# Minibinder variants against a Nocardia DUF4352 domain-containing protein

Target, DUF4352 domain-containing protein from Nocardia: MSAKSPRGNLVKPIGSEAGIGKPGVVPVISWTVTNVQVGAPCTAASPQPAQNGHFVVVSVEAQTSTDLEPSRLPGGFFHPGNYWNVVDATGVTRVHPDTDPTYRCTKADWPVDLTPGSRYQFHLTFDSPTPTGFLTFVPTTGQPGWEYPF

Starting binder: MKYRRLNGEDYLYFQLEGDSGIRLTLEIAKEDAEANKELIGNPELIKKILQESIEIAIAFFKEYGVRS

Predicted structure:
Amino acid sequence: MSAKSPRGNLVKPIGSEAGIGKPGVVPVISWTVTNVQVGAPCTAASPQPAQNGHFVVVSVEAQTSTDLEPSRLPGGFFHPGNYWNVVDATGVTRVHPDTDPTYRCTKADWPVDLTPGSRYQFHLTFDSPTPTGFLTFVPTTGQPGWEYPF
Amino acid sequence: MKYRRLNGEDYLYFQLEGDSGIRLTLEIAKEDAEANKELIGNPELIKKILQESIEIAIAFFKEYGVRS
């Protein structure tokens, strides 16, 4: 059972599975943040310094059920530019934390389209002005999303 | 016009945030830019595509909510 943030989102510790689906049914998409690293060295070939101050690298394991209908979901569910924000250590929401340096820091290995009955492992990199805060993931309209402390 | 470098390749990217707060991104690889010149030069069409994708996302999350 996940606590809620002041924004109403579910706060998810590392290793806690999140998911979406119909009530009482196996989630059609589920994922777990398996690691969060602040300030880790970039692994890609041509890195640039973090624009806002600190890279935050998130490791994700995800899966889809065979009930997922891909045509009903726009691509890029896990794209770092679509649904993510940073809440910095002062409580200020920083939109577009996927600054240009984040795309040069780690390999872009998130799935573009999700297929049913599949498993994925990937990384997402964000740029935060503070070394602590929360990553918010809110793909849901009219419903709360998820937050990951870092 | 903005470019973003992914895995050693440059992409044009466009973003739209809808009234709901959903933000979606369209990316076109630099190597495909000439073939997509009509789309790239048509901001109203790009907006329409992203708005339709936002509507798809809204409909999906009306049916499939947060589980955990």

All structures and outcomes here are computational predictions, and none has been confirmed by experiment.

1. Binder Ser68 to Asn. Predicted affinity increases, and this variant becomes the current lead. At the binder's C-terminus, Ser68 hydrogen bonds to target Gly19 and Trp146. Asn keeps those bonds, adds one to the backbone of target Glu17 and rests against Ala18. Its longer amide side chain probably reaches further along this target strand.

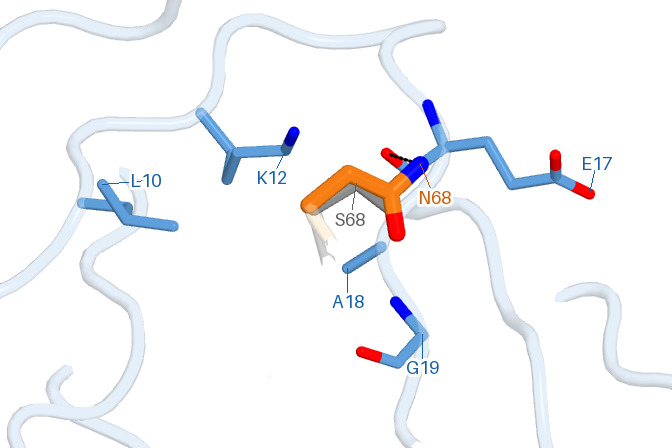
Binder Ser68 to Asn, with the old side chain in gray, the new one in orange, and target residues including Glu17, Ala18 and Gly19 in blue. These views use one predicted model apiece and draw its polar contacts as dashes; the text counts only contacts that most of the models share.

2. Binder Phe60 to Leu and Arg67 to Glu. The pair is predicted to bind far worse. In the current lead, Phe60 on helix 2 sits against target Ile20, Arg72 and Leu73, while Arg67 in the tail hydrogen bonds to the target backbone at Gly19, Lys22 and Val25. The variant cannot be placed reliably on the target, so its contacts are unknown and neither mutation can be singled out.

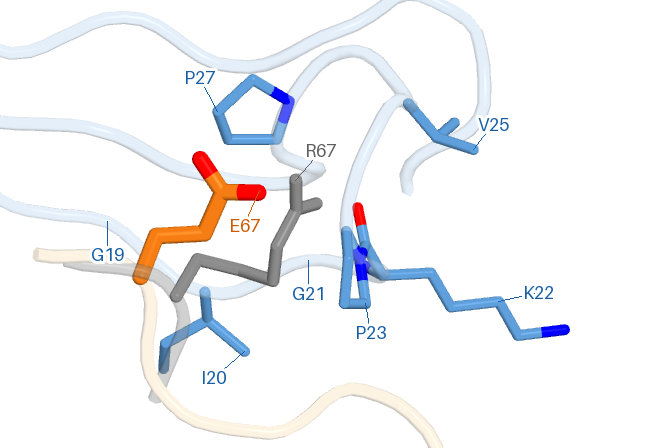
Binder Arg67 to Glu near target Gly19, Lys22, Val25 and Pro27.

3. Binder Phe60 to Trp and Glu63 to Lys. This variant underperforms in silico. Glu63, also on helix 2, forms salt bridges with target Lys22 and Arg72. Lys might repel both, and Trp might crowd the space Phe60 occupies, but the modelled complex is too uncertain to show either.

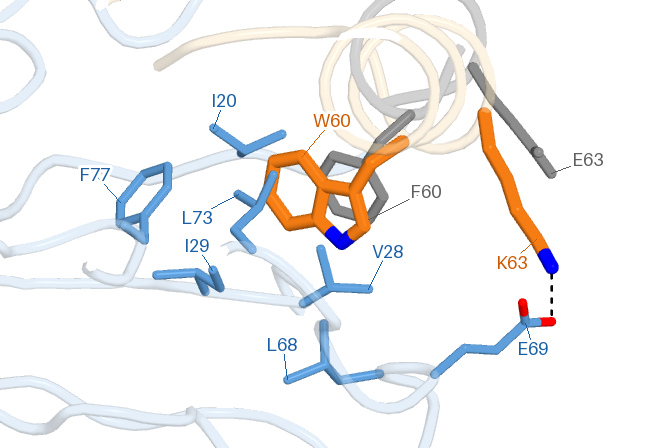
Binder Phe60 to Trp and Glu63 to Lys, with target Ile20, Val28, Ile29 and Leu73.

4. Binder Gln15 to Leu and Phe60 to Tyr. Together they are expected to hurt. Gln15 on strand 2 hydrogen bonds to target His96 and the Gly81 backbone, which a Leu side chain cannot do. Tyr brings a hydroxyl into largely nonpolar surroundings. Either could matter, and no dependable binding geometry emerges.

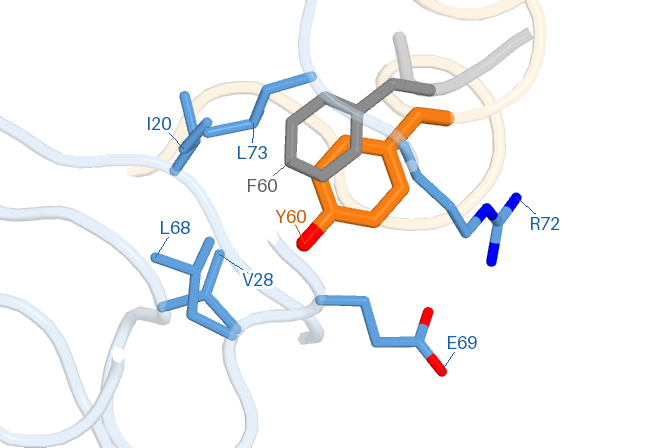
Binder Phe60 to Tyr among target Ile20, Arg72 and Leu73.

5. Binder Leu24 to Phe and Tyr64 to Phe. Predicted affinity is about unchanged, so the current lead stays. Leu24 on strand 3 touches target Pro74, Asn82 and Tyr83; Phe retains only Pro74, although neighboring binder Arg23 gains a backbone bond to target Asn82. Either ring at position 64 meets target Gly21, Lys22 and Val28, suggesting that the hydroxyl adds little.

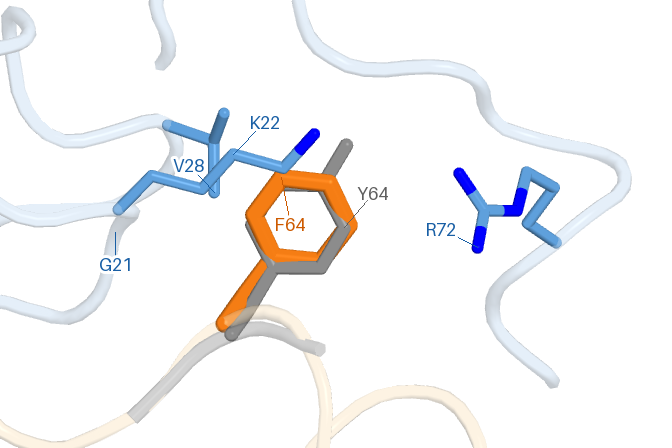
Binder Tyr64 to Phe beside target Gly21, Lys22, Val28 and Arg72.

6. Binder Phe60 to Tyr, alone. Predicted affinity decreases. Again the binder has no reliable placement, so this mutation is enough to cause a setback without the Gln15 change of variant 4. The patch around target Ile20 and Leu73 may lack room or a polar partner for the hydroxyl.

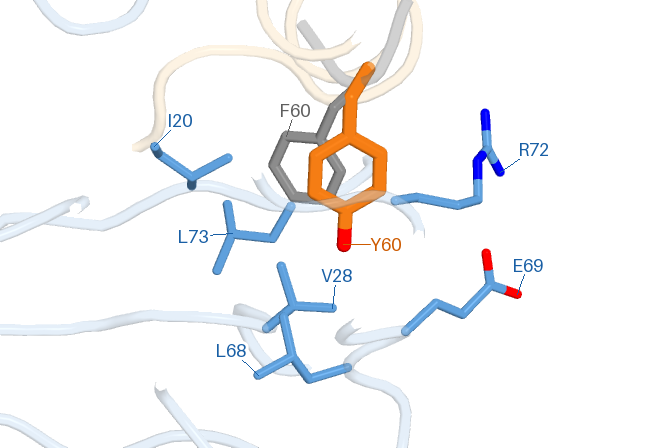
Binder Phe60 to Tyr, with target Ile20, Val28, Leu68 and Leu73.

7. Binder Glu9 to Leu. The variant performs about like the current lead in silico and is not kept. Neither side chain at this strand 2 position makes a lasting contact with the target, which probably explains the indifference.

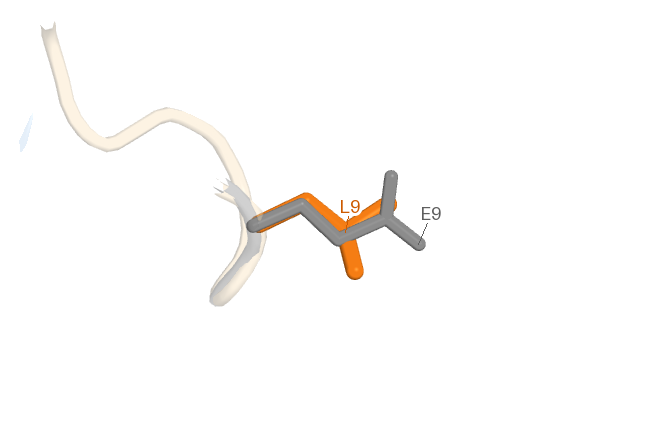
Binder Glu9 to Leu, with no target residue near enough to draw.

8. Binder Ile56 to Lys and Phe61 to Met. Predicted affinity increases sharply, and both helix 2 mutations enter the current lead. Lys preserves the packing of Ile against target Arg72, Leu73 and Pro74 and adds a hydrogen bond to the Ser71 backbone. Met keeps target Ile20 and Thr140 but gives up Phe77 and Pro139. Nearby, binder Phe60 now reaches target Ile29, and binder Val66 leans on target Gln143. The helix may be seating more closely, though the credit cannot be divided between the mutations.

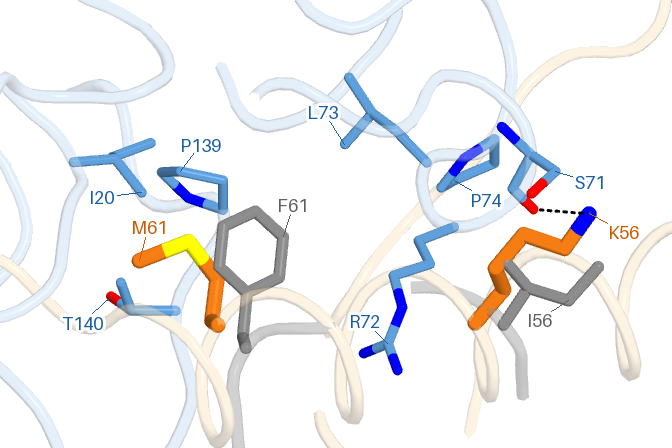
Binder Ile56 to Lys and Phe61 to Met, with target Ile20, Ser71, Pro74 and Thr140.

9. Binder Ser53 to Tyr and Arg67 to Lys. The combination is predicted to bind worse. On helix 2, Tyr turns a glancing contact with target Pro74 into proper packing. Lys67 keeps the bonds to target Gly19 and Val25, adds one to Lys22, and shifts its packing from Gly19 to Gly21. These contacts do not explain the decline.

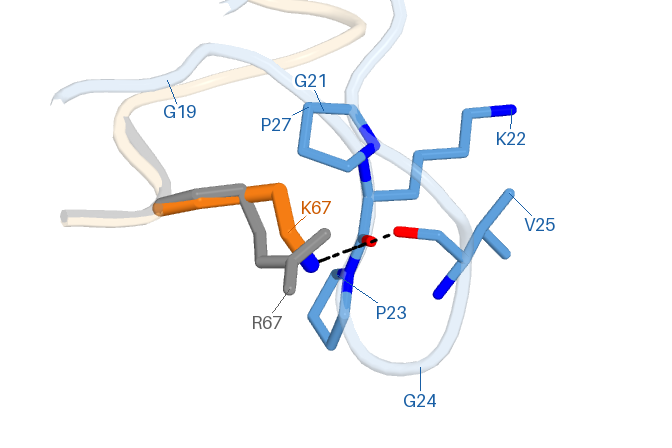
Binder Arg67 to Lys near target Gly19, Gly21, Lys22 and Val25.

10. Binder Glu27 to Arg. This mutation is expected to hurt. Glu27 on strand 3 lies against target His79 and hydrogen bonds to it, whereas Arg only grazes His79, Trp110 and Val112. Binder Tyr13 picks up target His79, and binder Lys2 pairs with target Asp100, but in this background those gains apparently fall short.

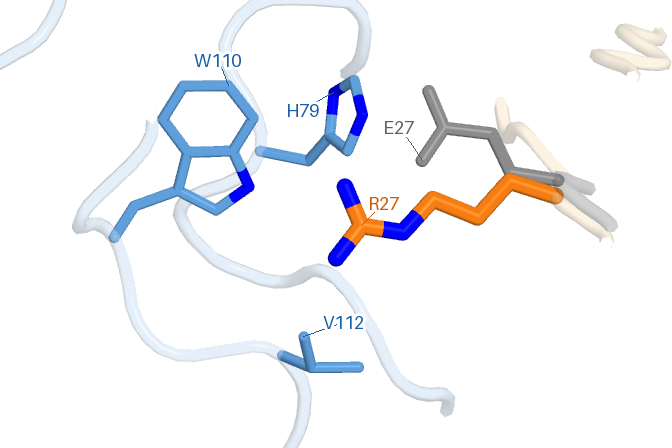
Binder Glu27 to Arg, with target His79, Trp110 and Val112.

11. Binder Phe60 to Met and Val66 to Ile. The variant underperforms in silico by a wide margin. Met60 keeps target Leu73 but trades Ile29, Leu68 and Arg72 for Ile20, Pro74, Phe77 and Thr140. In the tail, Ile66 leaves target Gln143 and Trp146 for a backbone bond with Gly21. Either rearrangement could account for the loss.

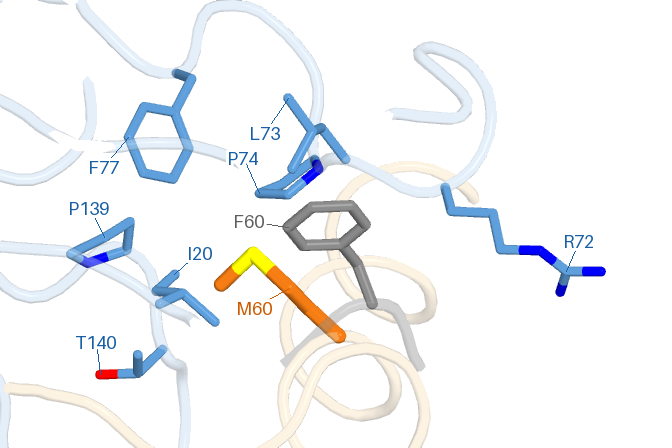
Binder Phe60 to Met among target Ile20, Leu73, Pro74 and Phe77.

12. Binder Arg67 to Lys, alone. Predicted affinity decreases, so the setback in variant 9 need not involve Tyr53. Lys makes the same contacts as it does there, including bonds to the backbone of target Lys22 and Val25. The broad guanidinium of Arg may suit this loop, but the contacts offer no clear cause.

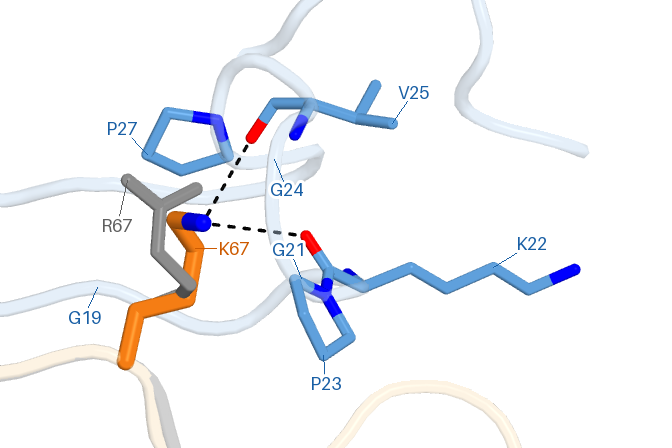
Binder Arg67 to Lys beside target Lys22, Val25 and Pro27.

13. Binder Leu24 to Gln and Lys56 to Ile. This variant outperforms the current lead in silico and replaces it. Gln exchanges the packing of Leu for hydrogen bonds to target Tyr83 and the Gly75 backbone. Position 56 returns to its starting residue, keeping target Leu73 and Pro74 while losing Ser71 and Arg72. Binder Ile22 also gains target Pro139, and binder Arg23 gains target Asn82. Better polar pairing along strand 3 is a plausible cause, although Gln24 is not tested alone.

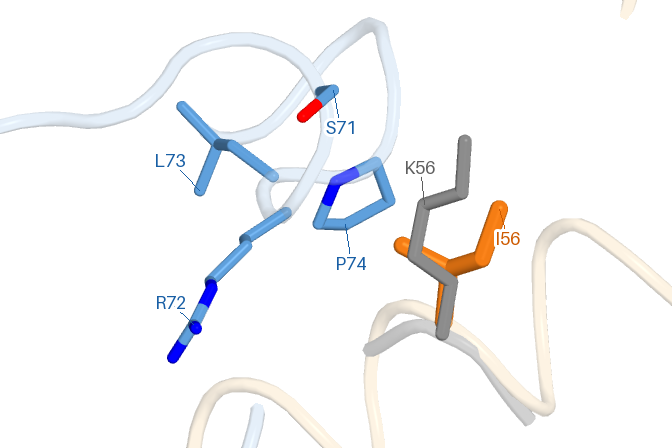
Binder Lys56 to Ile, with target Ser71, Arg72, Leu73 and Pro74.

14. Binder Glu27 to Arg and Arg67 to Lys. Predicted affinity holds roughly level, and neither is adopted. Arg27 leaves target His79 for Val112, while Lys67 preserves the hydrogen bonds of Arg. On strand 1, binder Arg4 moves from target Asp100 toward His96, and binder Arg5 escapes the like charge of target Arg104. Each mutation alone underperforms against the previous lead, and the contacts do not settle why the pair is tolerated here.

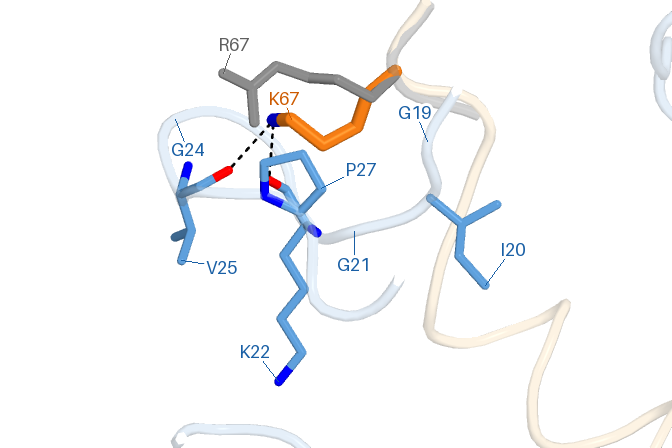
Binder Arg67 to Lys near target Gly19, Ile20, Gly21 and Pro27.

15. Binder Gln24 to Trp and Tyr64 to Trp. These are expected to hurt badly. Trp24 touches target Tyr83 but forfeits the hydrogen bonds of Gln. Trp64 keeps target Val28 and swaps Arg72 for Gly21 and Lys22. Further away, binder Arg4 loses its salt bridge to target Asp100, and binder Gln15 its bond to target Gly81, hinting that the added bulk displaces the binder's sheet.

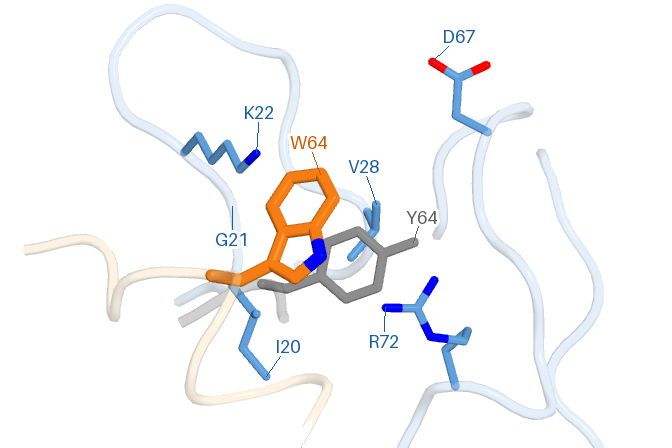
Binder Tyr64 to Trp, with target Gly21, Lys22, Val28 and Arg72.

16. Binder Ser20 to His and Phe60 to Leu. Predicted affinity decreases steeply. His20, in a loop, firms up a faint contact with target Thr141, while binder Ile22 loses target Pro139 and Thr141. Phe60 is surrounded by target Ile20, Val28, Ile29, Leu68, Arg72 and Leu73, of which Leu reaches only Leu73. An underfilled pocket is a likely cause, though His20 may contribute.

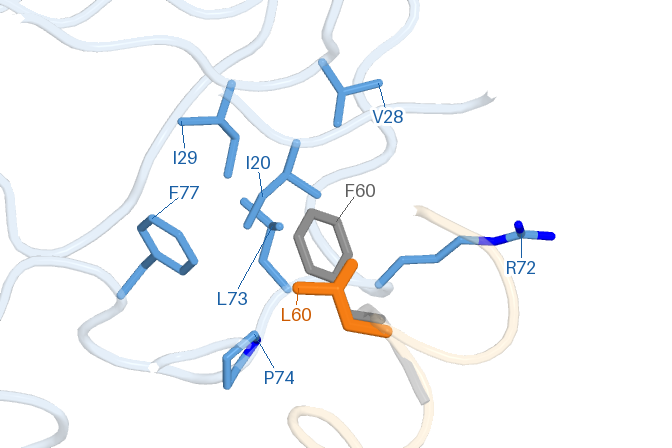
Binder Phe60 to Leu among target Ile20, Val28, Ile29 and Leu73.

The best design overall is variant 13, which is predicted to bind far better than the starting binder. Its net mutations are Leu24 to Gln, Phe61 to Met and Ser68 to Asn.

Final binder: MKYRRLNGEDYLYFQLEGDSGIRQTLEIAKEDAEANKELIGNPELIKKILQESIEIAIAFMKEYGVRN

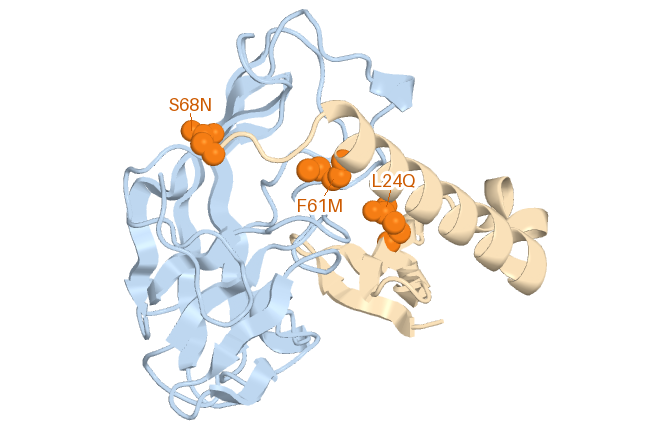
The final complex, with the target in pale blue, the binder in pale orange, and side chains that differ from the start as orange spheres.

The predictions favor a binder whose helix places Phe60 in the largely hydrophobic pocket around target Ile20, Ile29 and Leu73. Every variant replacing it fares worse, although only Tyr is tested alone. Around that ring, the favored design packs with Ile56, Met61, Val66 and Tyr64, where Phe also appears tolerated, and sets acidic Glu63 against target Lys22 and Arg72.

Beyond the pocket, the predictions favor polar partners, especially for the target's backbone. In the tail, Arg67 and Asn68 bond to the stretch from target Glu17 to Val25. On the sheet, Arg23, Gln24 and Thr25 engage the region around target Asn82 and Tyr83, Glu27 meets target His79, and Arg4 pairs with target Asp98 and Asp100. They argue against replacing binder Phe60, putting Trp at both 24 and 64, or introducing Arg27 or Lys67 singly.